The part of the target that the binder covers is a shallow, mixed patch: one face of a helix, the loops at either end of it, and the edge of a neighboring strand. Greasy side chains lie among charged ones here, so a binder has to satisfy both.

The target is a PAS domain-containing protein from Alphaproteobacteria. PAS domains are widespread sensory modules.

Target sequence: MANETAAQFSERRMVGRALARWDALRGERRFPNRADCEAFGESGLADNMFLIEVTRNEDHDEVVSSGPTFRSALAIDPVGRKAMKVLPSATERGLSFCRVAAELKKPVADVGQFTNARGEEVLYRSILLPLSDDQENINYLLGAFSYKVAA

The binder is a nanobody, a single antibody domain that makes most of its contacts through three loops, CDR1, CDR2 and CDR3, carried on a framework. Residues are numbered sequentially along the chain, not by an antibody scheme.

Starting binder sequence: QVQLAESGGGLVQAGGSLRLSCAASGRTSSLDFMGWFRQAPGKERDFVAGIILISGNTYYADSVKGRFTITRDNYKNTLYLQMDSLKPEDTAVYYCKGFLFDSSRYSVSEVWGQGTLVTVSS

Predicted structure:
Amino acid sequence: MANETAAQFSERRMVGRALARWDALRGERRFPNRADCEAFGESGLADNMFLIEVTRNEDHDEVVSSGPTFRSALAIDPVGRKAMKVLPSATERGLSFCRVAAELKKPVADVGQFTNARGEEVLYRSILLPLSDDQENINYLLGAFSYKVAA
Amino acid sequence: QVQLAESGGGLVQAGGSLRLSCAASGRTSSLDFMGWFRQAPGKERDFVAGIILISGNTYYADSVKGRFTITRDNYKNTLYLQMDSLKPEDTAVYYCKGFLFDSSRYSVSEVWGQGTLVTVSS
């Protein structure tokens, strides 16, 4: 209530805004494509966004761009790193939601906490939003991330 | 509602093998992921292995790669964990876990089994 749950409930708007924009951009298609991603940057959400390239080689799914919020939460630069090494779902739960979202072909939200590279305890909300250039295979995941450093 | 029931735990000597089963019942078509977690005495629950049900792709914790194999029987809705080359460090209560994806809220909810004890003696 006043402890962990208050922090967890206080920042769900960013994820909801990202999901609503994703849904609007895809229209009647199953997914937005990579090019539609530029419209996300123009929506005022750019600071909270990051992008993962999804590959056939699971070891190679990679963060290819990131706004400052994800970088600040991790206290390291995630760009160029494997998604399974930097996503909190992978590092804390042993399960990469990147692969879940890509294989289910659906948005996947996450709520949790982790200790970042500076030793700070981070409470976060995130969502992974699938993108597809061919409307069959997911080749990118667009992430939205918000967080608070726990007291 | 989905229910998970583990079985196959027991006492085994180091170097030995065990096969755990997790039977899923109820609305099993709503499951998107199944996996195994374990909790050693006085420790937190740790991920062991998992499978994405639609693709069949599997994932393993580093501590068990090459020794444990996760498989699934689609007809029986049963998840298996073959544990080979067991070590005393593998002693724990093993839990089966499922994730259900709620497409209306884009959220994942969890369901747990009751656990099955594995003891590896030297």

On the target, the helix presents R99, V100, E103 and L104. R93, G94 and L95 come just before these, and K106 and P107 lead into the strand with V108 and A109. L19 and E58 also belong to the patch.

Every binding outcome in this document is a computed prediction, not a measurement, and the structures are computed too.

## Y59A in CDR2

The first parent sequence is the starting binder. Its Y59, near the end of CDR2, packs on the target's E58 and R99 and hydrogen-bonds to E103. The mutation Y59A cuts this large side chain back to a single methyl group.

Y59A predicted binding outlook: likely negative. The parent sequence stays as it is. The model does not settle on a placement for this candidate, so no new contacts can be read. The likely reason is lost bulk: alanine is too small to cover what tyrosine covered.

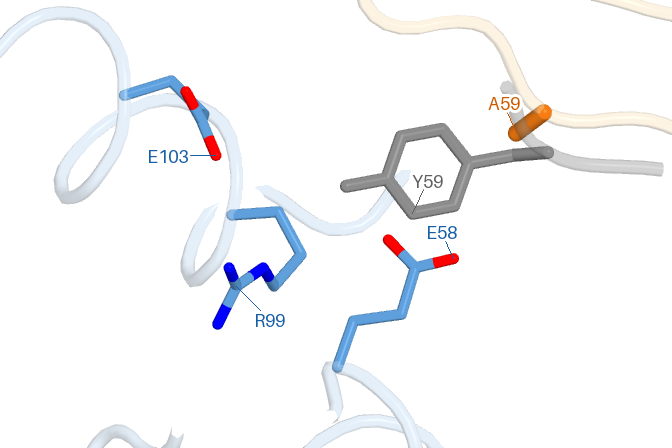
Close-up of Y59A, with the old side chain in gray, the new one in orange and target residues E58, R99 and E103 in blue. These views use one predicted model apiece and draw its polar contacts as dashes; some don't hold up in repeat predictions, and the text doesn't count them.

## D32S in CDR1

D32 sits in CDR1 and packs on the target's L104. The mutation D32S replaces a charged side chain with a small, neutral, polar one.

When you put D32S into the binder, predicted affinity for the target rises. D32S joins the parent sequence. S32 still packs on L104, and elsewhere the binder's F99 now packs on the target's F97. A plausible reason is that a negative charge gains little from sitting against greasy leucine, so removing it may help.

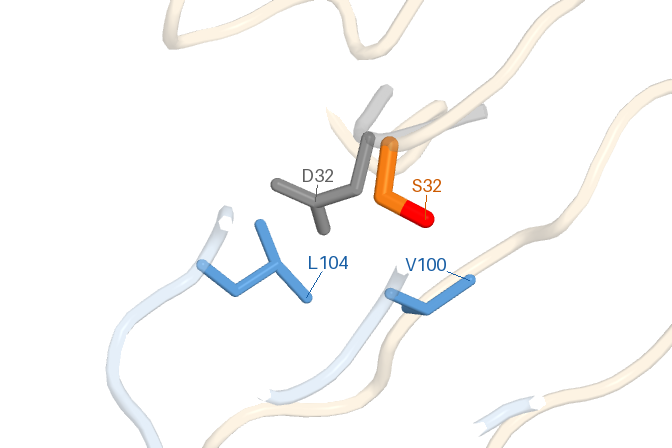
Close-up of D32S beside target residues V100 and L104.

## E110N in CDR3

E110, late in CDR3, forms a salt bridge with the target's R93. The mutation E110N keeps a polar side chain but removes its negative charge.

Taken alone, the E110N variant is predicted to bind the target far less tightly than the parent sequence, which is kept. The model finds no placement it trusts for this candidate. The probable cause is the missing charge: neutral asparagine cannot form a salt bridge with R93.

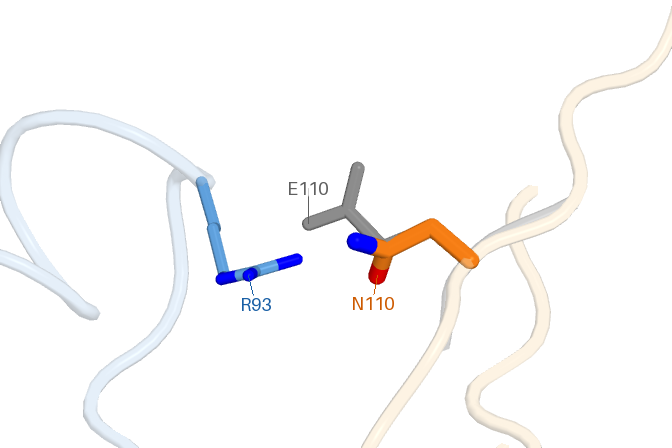
Close-up of E110N, laid onto the earlier design's pose, with target residue R93.

## I52T in CDR2

I52 sits early in CDR2, where it packs on the target's V100 and E103. The mutation I52T trades a greasy side chain for one that is partly polar.

I52T probably makes little difference to predicted binding, and the parent sequence is unchanged. T52 hydrogen-bonds to E103 and packs on it, but the contact with V100 is gone. Elsewhere, the binder's N57 no longer packs on E103, and its K65 loses a salt bridge with the target's D59. The gains and losses may roughly cancel.

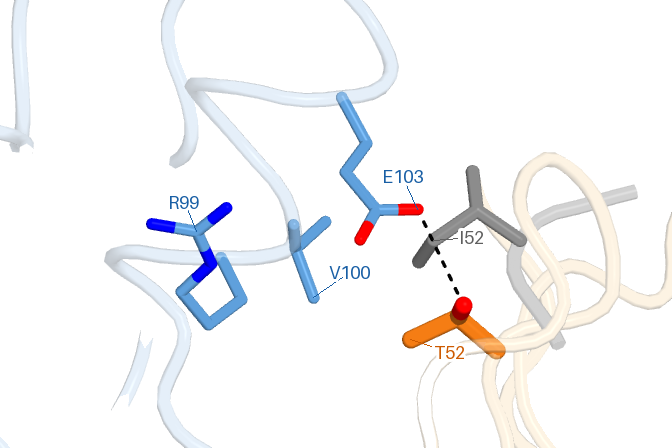
Close-up of I52T with target residues R99, V100 and E103.

## I52S in CDR2

The same isoleucine, packed on V100 and E103, is changed again. The mutation I52S introduces a side chain that is polar like threonine's, but smaller.

I52S is likely an improvement in predicted binding, and it joins D32S in the parent sequence. S52 hydrogen-bonds to E103. Nearby, the binder's F33 now packs on V100, while F99 loses its contact with F97. One reading is that the smaller side chain leaves room for F33 to take over greasy surface that isoleucine used to cover.

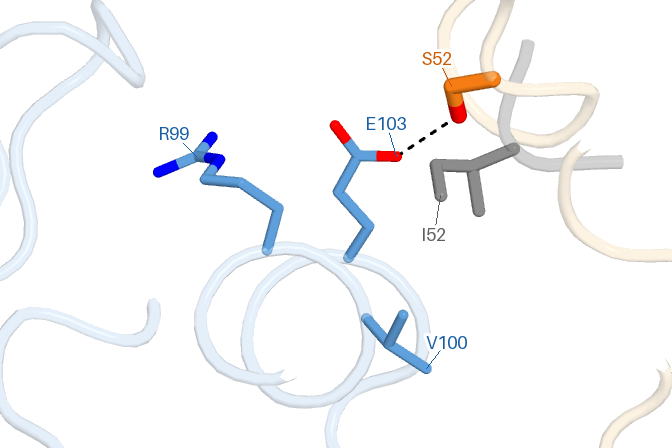
Close-up of I52S with target residues R99, V100 and E103.

## F33M in CDR1

F33, in CDR1, now packs on the target's L95, V100 and E103. The mutation F33M keeps the side chain greasy but swaps a flat aromatic ring for a flexible chain.

F33M predicted binding outlook: likely negative. The parent sequence stands. M33 holds on to V100 but loses L95 and E103, although the binder's framework residue F47 moves onto L95. Methionine probably covers this surface less fully than the phenylalanine ring does.

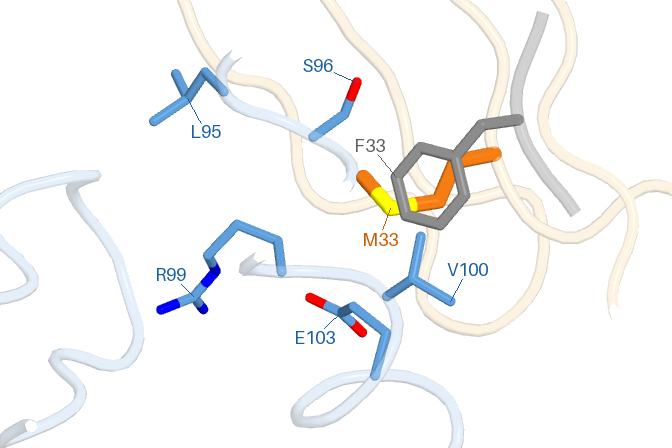
Close-up of F33M among target residues L95, R99, V100 and E103.

## E110P in CDR3

E110 still pairs with R93 across the interface. The mutation E110P removes the charge and puts in a rigid, nonpolar residue.

When you put E110P into the binder, predicted affinity for the target falls, so the parent sequence is kept. P110 makes no steady contact with the target. The binder's D46 forms a salt bridge with R93 instead, and F47 packs on L95, but the side chain of K97 loses its hydrogen bond to the backbone of R93. The substitute pairing apparently does not make up for the loss of E110's charge.

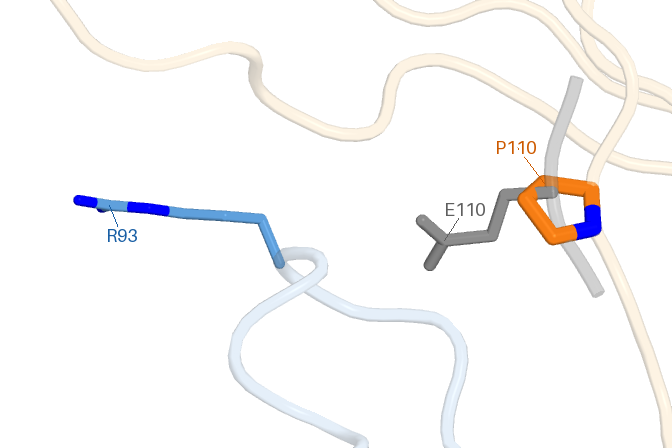
Close-up of E110P with target residue R93.

## S52R in CDR2

S52, brought in by an earlier mutation, hydrogen-bonds to the target's E103. The mutation S52R replaces it with a long, positively charged side chain in a neighborhood that holds both E58 and E103.

Taken alone, the S52R variant is predicted to bind the target less tightly than the parent sequence, which does not change. Yet R52 forms salt bridges with E58 and E103 and packs on L95, R99 and E103, while F99 packs on R93. These contacts would suggest a gain, so they do not explain the result. Repulsion between R52 and the like-charged R99 may contribute.

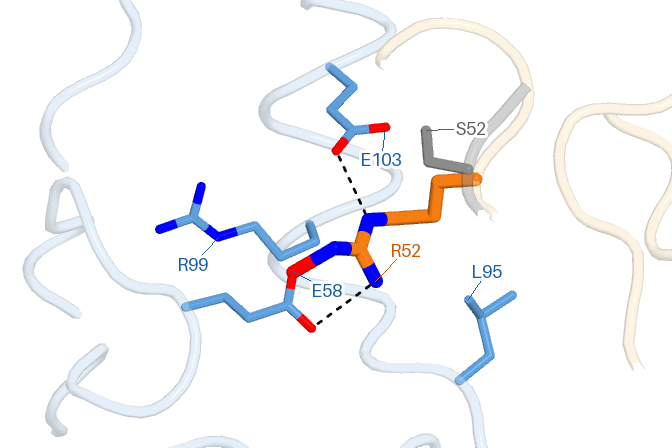
Close-up of S52R with target residues E58, L95, R99 and E103.

## F101W in CDR3

F101, in the middle of CDR3, packs on the target's L104 and K106. The mutation F101W keeps an aromatic side chain but makes it larger.

F101W probably impairs predicted binding, and the parent sequence is retained. W101 packs on the same L104 and K106, so the contact pattern does not account for the drop. Perhaps the bulkier ring system fits the space less comfortably.

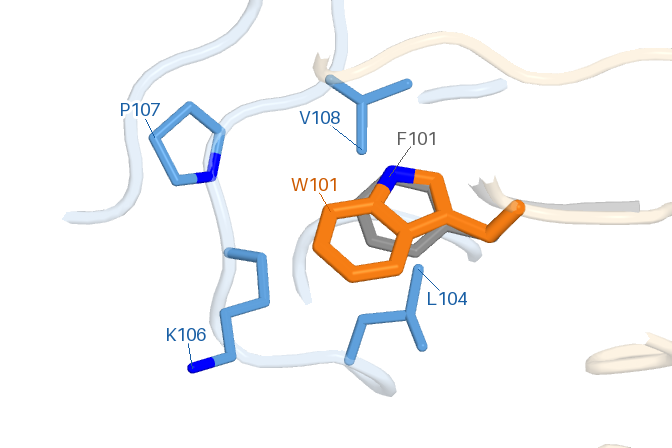
Close-up of F101W with target residues L104, K106, P107 and V108.

## S52A in CDR2

S52 hydrogen-bonds to E103. The mutation S52A keeps the side chain small but takes away the hydroxyl group that makes this bond.

S52A is likely a wash in predicted binding, and serine stays in the parent sequence. A52 packs on E103 instead, and the binder's S32 packs on L104. The hydrogen bond from S52 therefore seems to add little by itself.

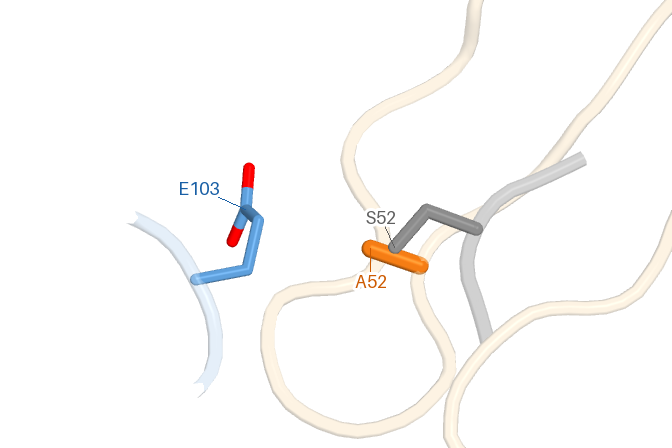
Close-up of S52A with target residue E103.

## F99L in CDR3

F99, near the start of CDR3, packs on the target's L95. The mutation F99L keeps a greasy side chain but removes the aromatic ring.

F99L predicted binding outlook: likely negative. Phenylalanine remains in the parent sequence. L99 still packs on L95, and the framework's F47 joins it there. The contacts do not show a loss, but leucine is smaller than phenylalanine and probably fills the space less well.

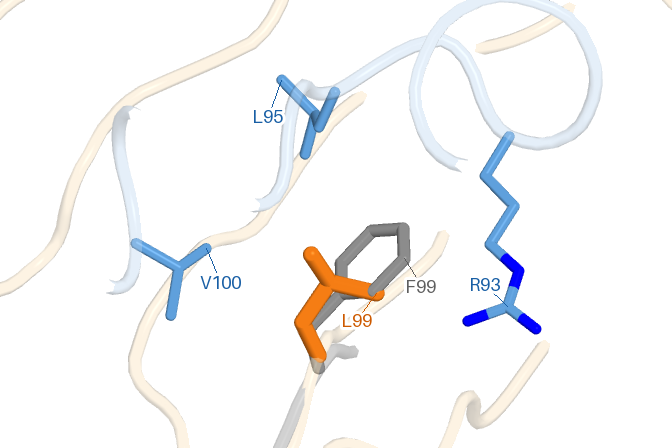
Close-up of F99L with target residues R93, L95 and V100.

## S55H in CDR2

S55, in CDR2, hydrogen-bonds to E103. The mutation S55H puts in a larger, ring-shaped side chain that can also hydrogen-bond.

When you put S55H into the binder, predicted affinity for the target holds about level, and the parent sequence stays the same. H55 keeps the hydrogen bond to E103 and also packs on it. Preserving the polar contact probably explains why so little changes.

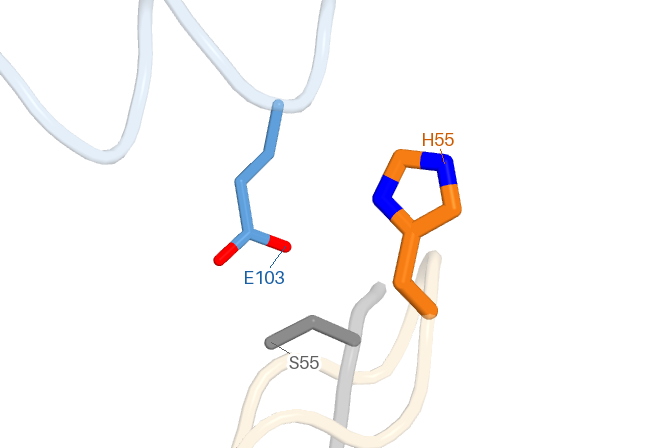
Close-up of S55H with target residue E103.

## Y106K in CDR3

Y106, in CDR3, packs on the target's L19 and P107, and its backbone hydrogen-bonds to the backbone of A109. The mutation Y106K replaces the aromatic ring with a flexible, positively charged chain.

Taken alone, the Y106K variant is predicted to bind the target far less tightly than the parent sequence, which is kept. The model reaches no dependable placement. Lysine's charge is likely a poor match for the greasy surface of L19 and P107.

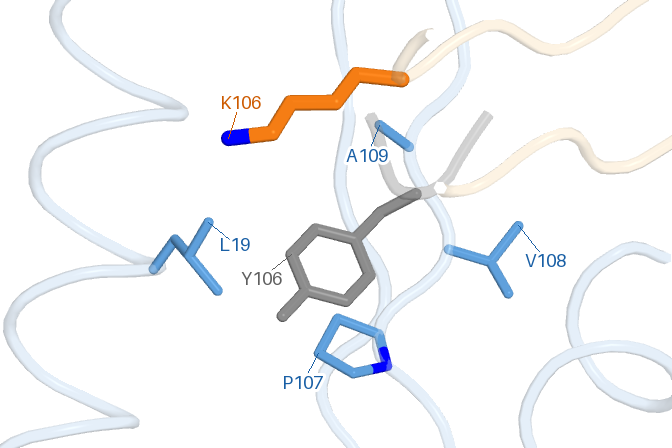
Close-up of Y106K, laid onto the earlier design's pose, with target residues L19, P107, V108 and A109.

## Y59I in CDR2

In the current parent sequence, Y59 packs on the target's E58. The mutation Y59I removes the ring and hydroxyl group but, unlike alanine, keeps a fairly bulky greasy side chain.

Y59I is predicted to improve binding, and it joins D32S and I52S in the parent sequence. I59 makes only slight contact with E58, D59 and M84, so the contacts do not clearly explain the gain. Retained greasy bulk may be part of what separates it from Y59A, though that candidate was built on an earlier parent.

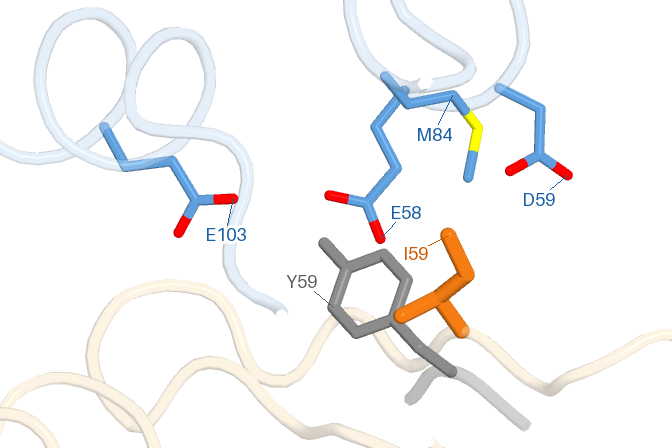
Close-up of Y59I with target residues E58, D59, M84 and E103.

## V108Y in CDR3

V108, in CDR3, packs on the target's F97, while its backbone hydrogen-bonds to R93. The mutation V108Y replaces a compact side chain with a large aromatic one.

V108Y is likely a major setback for predicted binding, and valine stays. The model gives no reliable placement for this candidate. The likely problem is size: tyrosine may not fit where valine sits against F97.

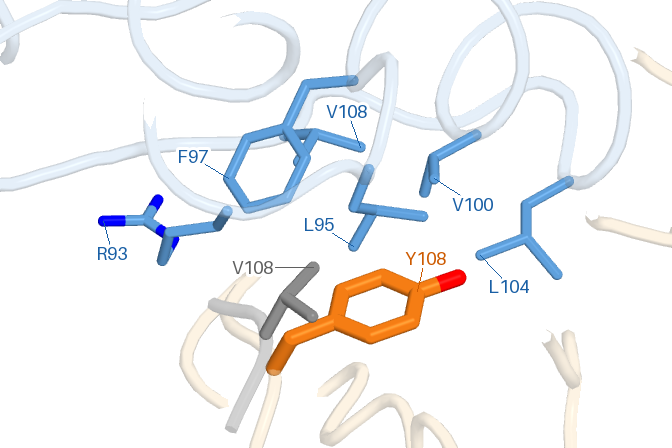
Close-up of V108Y with target residues R93, L95, F97, V100 and L104.

## E110R in CDR3

E110 again holds its salt bridge with R93. The mutation E110R reverses the charge at this position.

E110R predicted binding outlook: likely strongly negative. The parent sequence keeps its glutamate. The whole binding pose shifts: R110 packs on the target's E92 and F97 and forms salt bridges with the target's E92 and D110. The binder's F37 packs on T91 and E92, and K97 packs on E92 but loses its hydrogen bond to the backbone of R93. Arginine facing R93 would put two positive charges together, which probably disfavors the old arrangement.

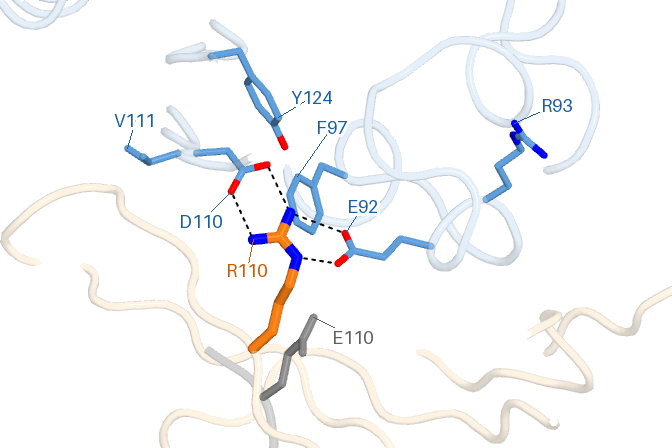
Close-up of E110R with target residues E92, R93, F97 and D110.

## F99L in CDR3, on the newer parent

F99 packs on L95 as before. The mutation F99L is made again, this time in a parent sequence that also carries Y59I.

When you put F99L into the binder, predicted affinity for the target falls sharply, so F99 remains. L99 still packs on L95, and the contacts do not show why the drop is so large. As before, the smaller, nonaromatic side chain is the likeliest cause.

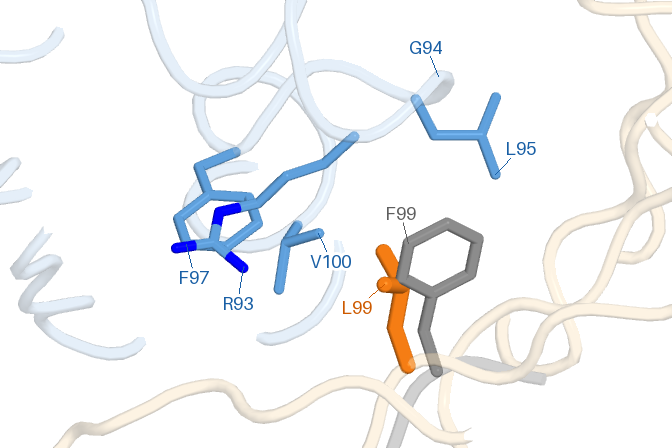
Close-up of F99L with target residues R93, G94, L95, F97 and V100.

## The best design

The overall best is the starting binder with D32S+I52S+Y59I, predicted to bind far better than the start. Confidence in its modelled interface is moderate.

Final binder sequence: QVQLAESGGGLVQAGGSLRLSCAASGRTSSLSFMGWFRQAPGKERDFVAGISLISGNTIYADSVKGRFTITRDNYKNTLYLQMDSLKPEDTAVYYCKGFLFDSSRYSVSEVWGQGTLVTVSS

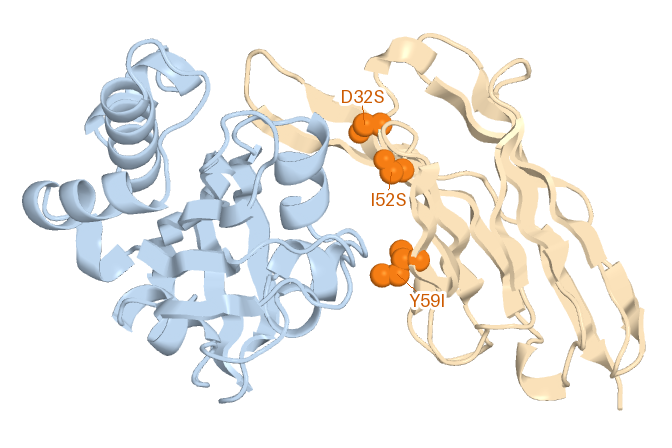
The whole final complex, with the target in pale blue, the binder in pale orange and the side chains that differ from the start as orange spheres.

## What this surface favors

The predictions favor a negative charge at binder position 110, facing the target's R93: neutral, rigid and positively charged replacements all fare worse. They favor phenylalanine at 33 and 99 to cover L95 and its surroundings, and at 101 against L104 and K106, where even tryptophan loses ground. Tyrosine at 106 is predicted to suit the greasy patch of L19 and P107 far better than lysine, and compact valine at 108 to suit F97 far better than tyrosine.

CDR2 faces E103 and calls for restraint. At 52, serine is predicted to beat isoleucine, alanine roughly matches serine, and long, charged arginine does worse. At 55, serine and histidine both keep a polar contact and come out about even. At 59, isoleucine is favored over tyrosine, while alanine looks too small, although the two were tried in different parents. At 32, serine is preferred to aspartate beside L104, on the evidence of a single mutation.

The predictions advise against losing or reversing the charge opposite R93, trimming the aromatic side chains at 33 and 99, and crowding the spot beside F97. Extra contacts are no guarantee either, as S52R shows.